User: The target is a Roadblock/LAMTOR2 domain-containing protein from Verrucomicrobiota.

Target sequence: MRTPLQVALDTDEKLDAKGVVALVNKIPGVKACSILFGDGLSLAGGLPAELDTDGICAMAPSLIQRVENHLVDTKLGLLRGMTLSCMKGAITFYMHENLCLAALHGDLDLPGETRDKLSRVVHELSRKYSHPV

Starting antibody Fv, numbered sequentially along each chain: VH: EVQLVQSGAEVKKPGSSVKVSCKASGYTFTDNASNWVRQAPGQGLEWMGEIDTYYDETFYAQKFQGRVTITADKSTSTAYMELSSLRSEDTAVYYCARLGIILVLGERRFYWGQGTTVTVSS VL: DIQMTQSPSSLSASVGDRVTITCRISENDDDPFAWYQQKPGKAPKLLIYATNRLEDGVPSRFSGSGSGTDFTLTISSLQPEDFATYYCQHWDDDVVTFGQGTKLEIK

Folding the sequences together gives this model.
């Protein structure tokens, strides 16, 4: 029986964070991904070095947490993701607990199915890497 | 301050069931996992299972499959663990553990309840 | 069957000592480890998650390391409040397993 993470990525392979990155990178529209802890340190993957994204990826988890703090009093519920749309591409961040996935993609939005998939992936990795029990 | 408060101690007869509750107070705990761990007297920790309230999924340790039911009520921020067909070796302290969000600090912390003693005796 | 052994089962040490506690598993696919501290009559307290990451509010004298089949918790300079039982934890897909525990006594 597949785990929820294996279902989300449509695989029978047992997945660690590196295996997750490899499969996420194959999703149409995703150019690269990185998985980070809440303090910005890398767990797996990475974005292309020539884009010089280290600064935004290091800052993104704290920025997302600050935005989430202001959303808590709304009726919109918890933040699932945040897209920074730039002139030459976009980075979407998905965060759950203490893990953040950064997905580099083109100027088009990721499809709804892909957004749901990436949100689920972060959720399931967080069960393993963010809150053990 | 954030707390997980569990229901009180119980004394049960073999063959009966027990249902332990775990209520979050303080900050809002929304859509996160609740784990259940027990500890028999003088023994180590034993994981029983988990409920993921975001996706409404449950996971049980093989040892307890068929005897344990873990549920949650999102409206009251309360998780429940029910263990059936109790035996004397089920005598233990039962703990819940959940992730909490400390909004003022922007921090996330993992909390444990105070424990619920369940004694199974003839 | 995956076998997991925590060692030693108990030890005594003096304040200021460096203490190392080990968990070994028979096989591992790079799954993470966690470490917990438990004092008598109290719930466990998370020290280390994801093998080597320090939980917020835990003193920096605690550290975790390891890969493959061997994982360690280290206390670099033992303090009187570190008297407790320590447990490792391994997560294998949807299955959580705890070590048998290490009772640390302060001389």
């Amino acid at each position: 029986m597949r785990t929820p993470l294996q279902v989300a990525l449509d695989t029978d392979e047992k997945l660690d964070a590196k295996g997750v990155v490899a499969l996420v990178n194959k999703i149409p529209g995703v150019k690269a991904c990185s998985i980070l802890f809440g303090d910005g340190l890398s767990l797996a993957g990475g974005l292309p070095a020539e884009l010089d994204t280290d600064g935004i990826c290091a800052m993104a988890p704290s920025l997302i947490q600050r935005v989430e703090n202001h959303l808590v009093d709304t009726k919109l519920g918890l933040l699932r993701g945040m897209t920074l749309s730039c002139m030459k591409g976009a980075i979407t961040f998905y965060m759950h607990e203490n893990l953040c996935l950064a997905a580099l993609h083109g100027d088009l939005d990721l499809p709804g199915e892909t957004r749901d998939k990436l949100s689920r992936v972060v959720h399931e990795l967080s069960r393993k890497y963010s809150h053990p029990v | 301050e954030v707390q997980l408060v569990q229901s009180g101690a119980e004394v049960k007869k073999p063959g009966s069931s027990v249902k332990v509750s775990c209520k979050a107070s303080g900050y809002t705990f929304t859509d996160n996992a609740s784990n259940w761990v027990r500890q028999a007297p003088g023994q180590g920790l034993e994981w029983m299972g988990e409920i993921d309230t975001y996706y409404d999924e449950t996971f049980y340790a093989q040892k307890f499959q068929g005897r344990v039911t873990i549920t949650a009520d999102k409206s009251t921020s309360t998780a429940y663990m029910e263990l059936s067909s109790l035996r004397s070796e089920d005598t233990a302290v039962y703990y819940c553990a959940r992730l909490g969000i400390i909004l003022v600090l922007g921090e996330r912390r993992f909390y444990w309840g105070q424990g619920t003693t369940v004694t199974v005796s003839s | 069957d995956i076998q997991m052994t925590q060692s030693p089962s108990s030890l005594s040490a003096s304040v200021g000592d460096r203490v190392t506690i080990t968990c070994r598993i028979s096989e591992n696919d790079d799954d993470p480890f966690a470490w917990y501290q438990q004092k008598p009559g109290k719930a466990p307290k998370l020290l280390i998650y994801a093998t080597n990451r320090l939980e917020d509010g835990v003193p920096s004298r605690f550290s975790g390391s390891g890969s493959g089949t061997d994982f360690t918790l280290t206390i670099s300079s033992l303090q009187p409040e570190d008297f407790a039982t320590y447990y490792c934890q391994h997560w294998d897909d949807d299955v959580v397993t705890f070590g048998q525990g290490t009772k640390l006594e302060i001389k």

Reply: Every structure and outcome here is a computed prediction, and none is a laboratory measurement.

User: One design changes light proline 32 to leucine and light arginine 53 to lysine. The proline, in CDR-L1, rests against target Lys128 and Tyr129. The arginine, in CDR-L2, lies on target Phe37 and forms a salt bridge with Asp39. Is this predicted to harm or help the complex?

Reply: It is predicted to harm it badly, so the starting sequence remains the working design. The variant has no reliable placement on the target. Leucine lacks proline's backbone constraint, and lysine keeps the charge without arginine's flat guanidinium group, so either edit could be responsible.

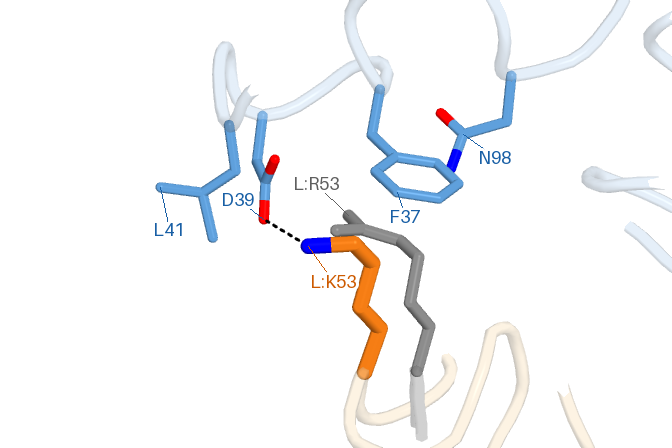
Light arginine 53 to lysine near target Phe37, Asp39, Leu41 and Asn98, with the old side chain gray, the new one orange and the target blue. The close-ups each come from a single predicted structure, whose polar contacts are dashed; only those that persist from model to model count as bonds in the text.

User: Take heavy tyrosine 55 to aspartate, heavy arginine 108 to methionine and light proline 32 to tyrosine. Heavy Tyr55, in CDR-H2, contacts target Arg120 and His123, heavy Arg108, in CDR-H3, meets target Glu97, and the proline sits as before. Is predicted binding left intact?

Reply: No, it is severely impaired in the prediction, and no dependable pose emerges. Losing an aromatic ring, removing a positive charge beside a glutamate and adding bulk in place of proline are all plausible costs, but they cannot be separated.

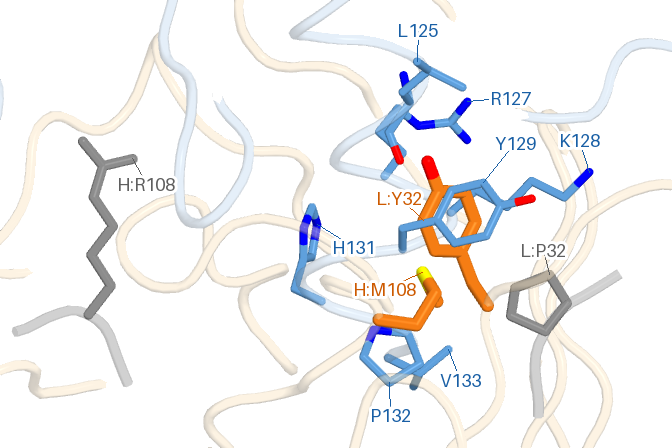
Heavy arginine 108 to methionine and light proline 32 to tyrosine, laid onto the earlier design's pose, with target residues including Lys128, Tyr129 and His131.

User: What about heavy phenylalanine 59 to glutamate, heavy leucine 103 to valine and light arginine 53 to tyrosine? Heavy Phe59, in CDR-H2, lies against target Pro4 and Arg127. Heavy Leu103, in CDR-H3, touches target Val72 and makes a backbone hydrogen bond to Asn69. Light Arg53 pairs with target Asp39. Would this be expected to mature affinity?

Reply: No, predicted affinity erodes sharply, again without a trustworthy pose. Glutamate cannot supply an aromatic face and tyrosine cannot form a salt bridge, though no single edit can be blamed.

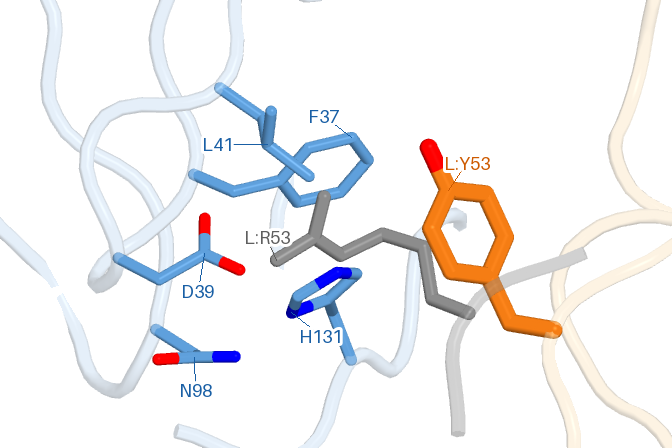
Light arginine 53 to tyrosine, with target Phe37, Asp39, Leu41, Asn98 and His131.

User: Heavy isoleucine 101, in CDR-H3, has no consistent target contact. Does heavy isoleucine 101 to valine give better predicted affinity than the working design has?

Reply: No, predicted affinity is about equal, and the edit is not kept. The valine only grazes target Asn69. Removing one carbon from a side chain with little role at the interface probably changes little.

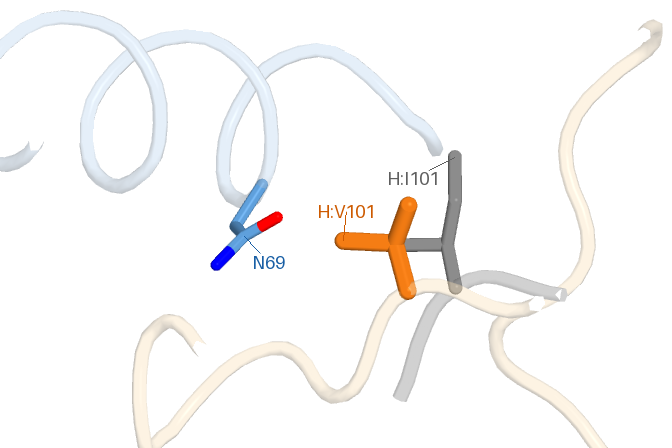
Heavy isoleucine 101 to valine, with target Asn69.

User: Now combine heavy isoleucine 101 to valine with heavy leucine 103 to glycine, at the position that meets target Asn69 and Val72. Would that disrupt predicted binding?

Reply: No, it greatly enhances predicted binding, and both edits enter the working design. Heavy Gly103 only brushes target Glu68 and Leu78, but the surrounding loop gains contacts: heavy Val101 meets target Glu97, heavy Val104 meets Glu68 and Met95, and heavy Leu99 meets Ser130. Contacts from heavy Phe110 to target His131 and light Ala50 to target Phe37 are lost.

Since valine alone is neutral, the glycine seems decisive, at least alongside valine. Its small size and backbone freedom may let CDR-H3 settle more closely against the target.

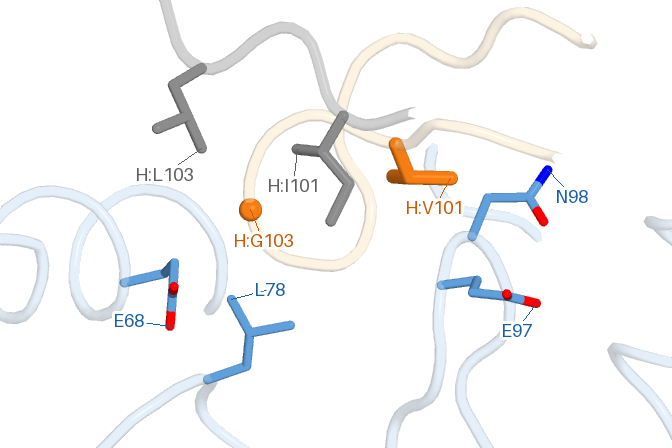
Heavy leucine 103 to glycine and heavy isoleucine 101 to valine, with the old binder laid onto the new pose, near target Glu68, Leu78, Glu97 and Asn98.

User: Consider heavy aspartate 52 to serine with light aspartate 29 to proline. Heavy Asp52, in CDR-H2, hydrogen-bonds to target His123, close to the similarly charged Glu124. Light Asp29, in CDR-L1, forms a salt bridge with target Lys14. Is this variant a poorer predicted binder than the working design?

Reply: Yes, a much poorer predicted binder. The serine hardly reaches target His123, the proline hardly reaches Lys14, and the pose shifts, taking heavy Tyr54 off His123 and onto Leu78. Any relief of repulsion near target Glu124 seems outweighed by the lost polar contacts, or by proline's effect on the loop.

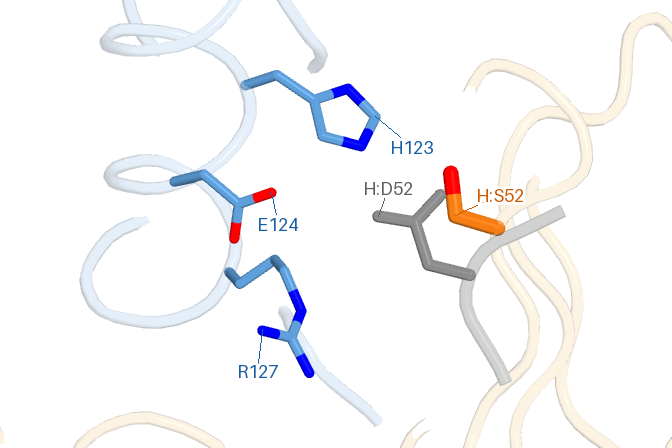
Heavy aspartate 52 to serine, with target His123, Glu124 and Arg127.

User: Another design has heavy tyrosine 55 to arginine and light aspartate 31 to threonine. The tyrosine lies on target Arg120 and His123, and the aspartate, in CDR-L1, forms salt bridges with target Lys14 and Lys128. Is the predicted effect harmful or helpful?

Reply: Harmful, according to the prediction. The arginine reaches target Pro4 and pairs with Glu124, but the threonine holds no lasting contact. Heavy Asp52 also leaves target His123 for Arg127. The new charge pairs apparently fail to repay what is lost around the histidine and the lysines.

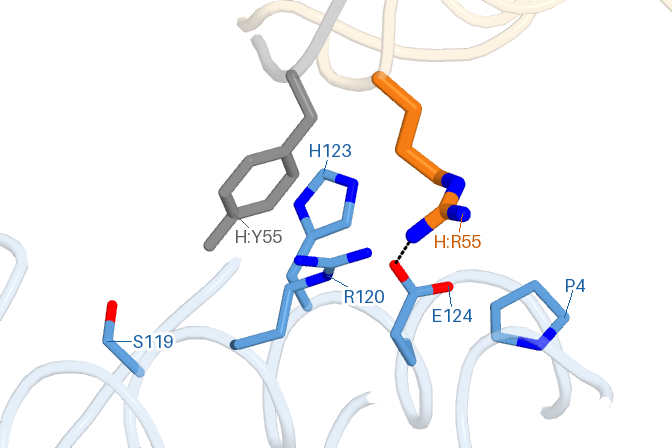
Heavy tyrosine 55 to arginine, with target Pro4, Ser119, Arg120, His123 and Glu124.

User: Take heavy leucine 105 to tyrosine, light aspartate 31 to glutamate and light arginine 53 to methionine. The leucine, in CDR-H3, nestles among target Gly38, Pro61, Ile64, Gln65, Met95, Asn98, Leu99 and Cys100, with backbone hydrogen bonds to Gln65 and Glu97. The light residues pair with the target's lysines and Asp39, respectively. Does predicted binding stay intact?

Reply: No, predicted binding is heavily impaired, with no convincing pose. Tyrosine may be too large and polar for the leucine's pocket. However, glutamate also moves a well-placed charge and methionine removes one, so the cause remains open.

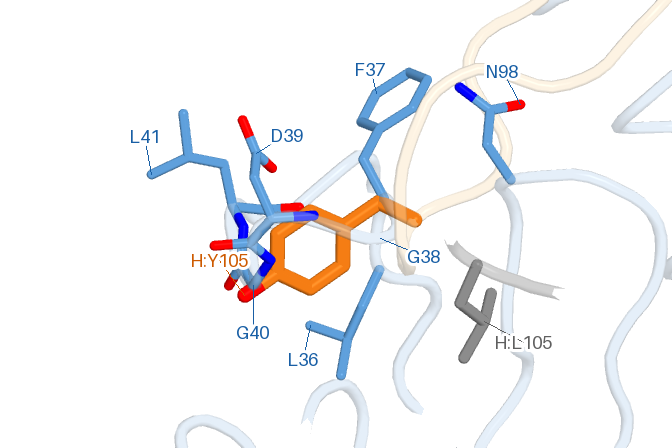
Heavy leucine 105 to tyrosine, laid onto the earlier design's pose, with target Leu36 through Leu41 and Asn98.

User: How about heavy aspartate 31 to tyrosine, heavy alanine 33 to serine and heavy valine 101 to isoleucine? The first two, in CDR-H1, lightly touch target His96 and His131, respectively, while the valine rests on target Glu97. Would these count as affinity-maturing in the prediction?

Reply: No, they erode predicted affinity. The tyrosine finds target Leu78 and the serine skims Glu97 and His131, but the isoleucine loses steady contact. Heavy Leu99 comes off target Ser130, and heavy Val104 comes off Glu68 and Met95. Together the edits seem to undo the closer fit of CDR-H3.

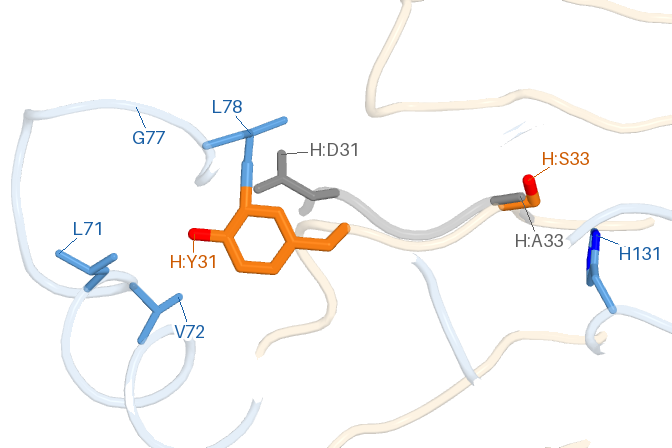
Heavy aspartate 31 to tyrosine and heavy alanine 33 to serine, with the old binder laid onto the new pose, near target Leu71, Val72, Gly77, Leu78 and His131.

User: Consider heavy tyrosine 54 to isoleucine, light proline 32 to arginine and light tyrosine 49 to histidine. Heavy Tyr54, in CDR-H2, contacts target Arg80 and His123, and the proline meets target Lys128 and Tyr129. Light Tyr49, in the framework, grazes target Phe37, Asn98, Tyr129 and Ser130. Does this give better predicted affinity?

Reply: No, far poorer predicted affinity. The isoleucine keeps only target His123, and the histidine lies on Pro132. The arginine retains the proline's partners but puts positive charge beside target Lys128, while light Asp31 loses its salt bridge to target Lys14. Repulsion at this basic patch is a plausible contributor, though it is not isolated.

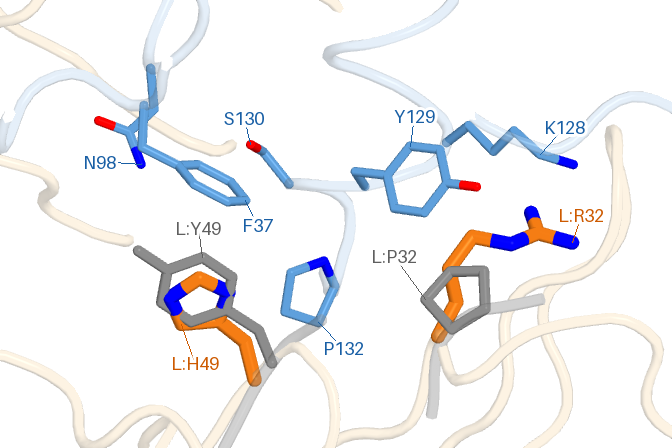
Light proline 32 to arginine and light tyrosine 49 to histidine, with target Phe37, Asn98, Lys128, Tyr129, Ser130 and Pro132.

User: Would heavy tyrosine 55 to histidine, alone at the position against target Arg120 and His123, disrupt predicted binding?

Reply: Yes, predicted binding is severely disrupted, and the complex has no reliable pose. The smaller, more polar ring probably cannot replace tyrosine's broad face against those residues. That would also fit the losses in the designs carrying aspartate or arginine here.

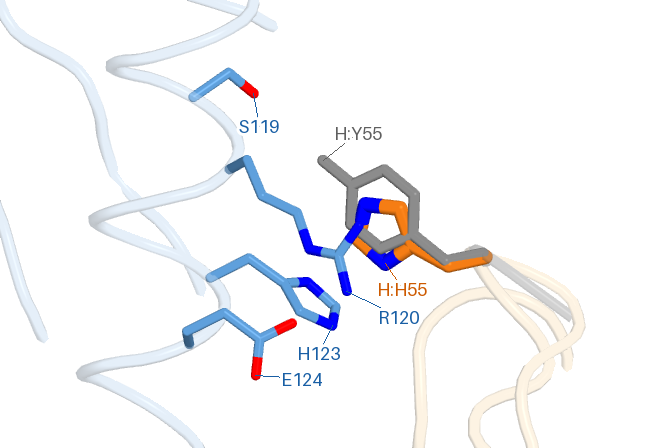
Heavy tyrosine 55 to histidine, with target Ser119, Arg120, His123 and Glu124.

User: Light aspartate 30, in CDR-L1, sits close to the negative charge of target Asp16. Does light aspartate 30 to asparagine make a poorer predicted binder?

Reply: No, it makes a better predicted binder and joins the working design. The asparagine rests against target Asp16, probably because it keeps a similar shape without the repulsion. Light Asp93 takes over from light Asp29 in a salt bridge with target Lys14, and light Tyr49 gains contact with target Pro132.

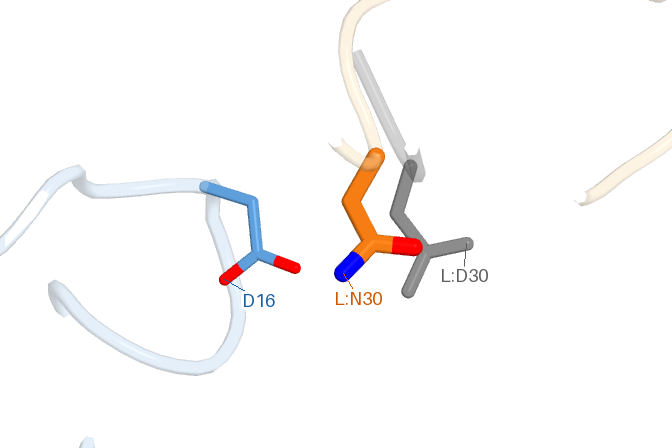
Light aspartate 30 to asparagine, with target Asp16.

User: Is heavy phenylalanine 59 to leucine, at the position against target Pro4 and Arg127, expected to be harmful or helpful?

Reply: It is expected to be very harmful. The leucine makes no stable contact. Farther away, heavy Asn35 and Phe110 lose interactions with target Val133, and light Asn30 leaves target Asp16. Hydrophobicity alone seems insufficient: a flat ring suits proline and arginine partners, and the earlier glutamate lacks one too.

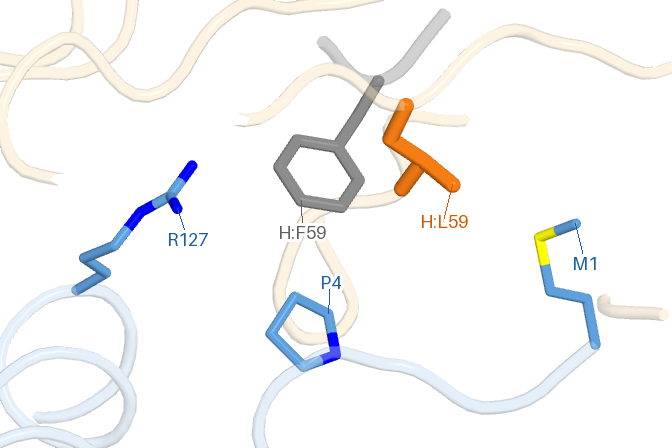
Heavy phenylalanine 59 to leucine, with target Met1, Pro4 and Arg127.

User: Take heavy tyrosine 54 to glutamate with heavy isoleucine 102 to glycine. The tyrosine touches target Arg80 and His123, while the isoleucine, in CDR-H3, has no regular partner. Is predicted binding preserved?

Reply: No, it is greatly weakened in the prediction. The glutamate forms a salt bridge with target Arg80 and stays on His123, and the glycine remains out of contact. Light Ala34 loses target Pro132, and light Phe98 loses target Val133. Contacts at the edited positions do not explain the drop, though a glycine beside heavy Gly103 might leave the loop too flexible.

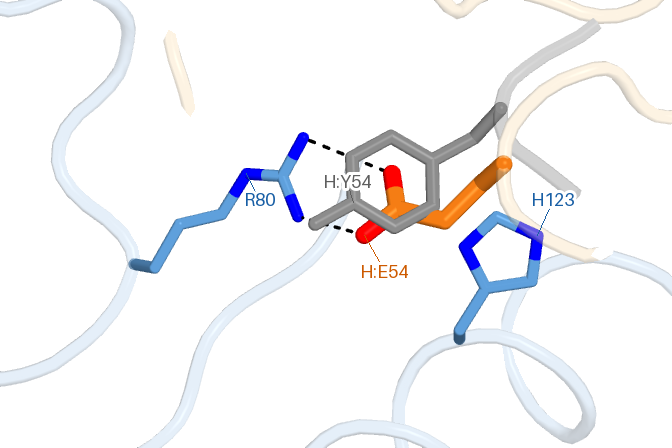
Heavy tyrosine 54 to glutamate, with target Arg80 and His123.

User: What about heavy alanine 33 to proline, heavy tyrosine 54 to glutamate and light valine 96 to arginine? The alanine just touches target His131, the tyrosine meets target Arg80 and His123, and the valine, in CDR-L3, lies against target Val133. Would this be predicted to mature affinity?

Reply: Yes, it improves predicted affinity, and all three edits are kept. The proline presses against target Arg127 and His131. The glutamate pairs with target Arg80 and hydrogen-bonds to His123. The arginine lies along target Pro132 and Val133 and hydrogen-bonds to the backbone of Arg127, His131 and Pro132, which may offset the like charge of Arg127 nearby.

No edit earns the credit alone. Still, the glutamate is evidently tolerated here, which points suspicion toward heavy Gly102 in the previous design.

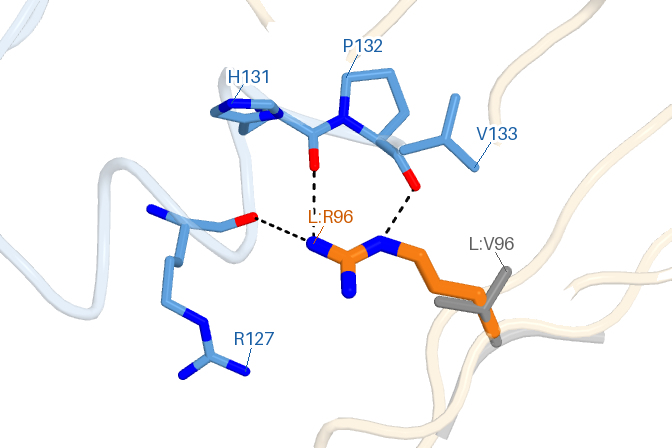
Light valine 96 to arginine, with target Arg127, His131, Pro132 and Val133.

User: Which design is best overall?

Reply: This last one, with a confidently modelled interface and far better predicted binding than the start. It carries heavy Pro33, Glu54, Val101 and Gly103, and light Asn30 and Arg96.

Final sequence: VH: EVQLVQSGAEVKKPGSSVKVSCKASGYTFTDNPSNWVRQAPGQGLEWMGEIDTEYDETFYAQKFQGRVTITADKSTSTAYMELSSLRSEDTAVYYCARLGVIGVLGERRFYWGQGTTVTVSS VL: DIQMTQSPSSLSASVGDRVTITCRISENDNDPFAWYQQKPGKAPKLLIYATNRLEDGVPSRFSGSGSGTDFTLTISSLQPEDFATYYCQHWDDDVRTFGQGTKLEIK

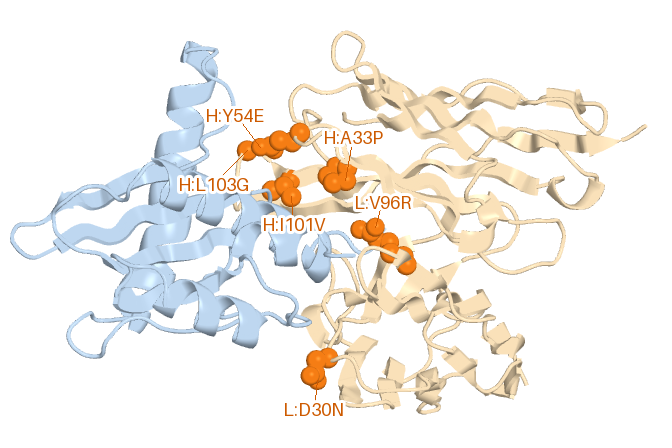
The whole final complex, with the target pale blue, the binder pale orange and the side chains that differ from the start as orange spheres.

User: What does this target want from a binder?

Reply: The predictions favor aromatic faces at heavy Tyr55, against target Arg120 and His123, and at heavy Phe59, against target Pro4 and Arg127. They also favor glycine at heavy 103 alongside valine at 101, in a loop that seats heavy Leu105 in the largely hydrophobic pocket around target Ile64, Met95 and Leu99. The target's tail, His131 to Val133, is held between the chains by nonpolar contacts and hydrogen bonds to its backbone, including those from light Arg96.

Acidic side chains suit the target's basic residues: light Asp31 at Lys14 and Lys128, heavy Glu50 at Arg127, and heavy Glu54 at Arg80. Beside target Asp16, the predictions prefer neutral asparagine at light 30.

They argue most directly against replacing the rings at heavy 55 and 59 or keeping a negative charge at light 30. Replacing light Pro32, Asp31 or Arg53, or heavy Asp52, Ile102 or Leu105, also looks risky, although that evidence comes only from combined edits.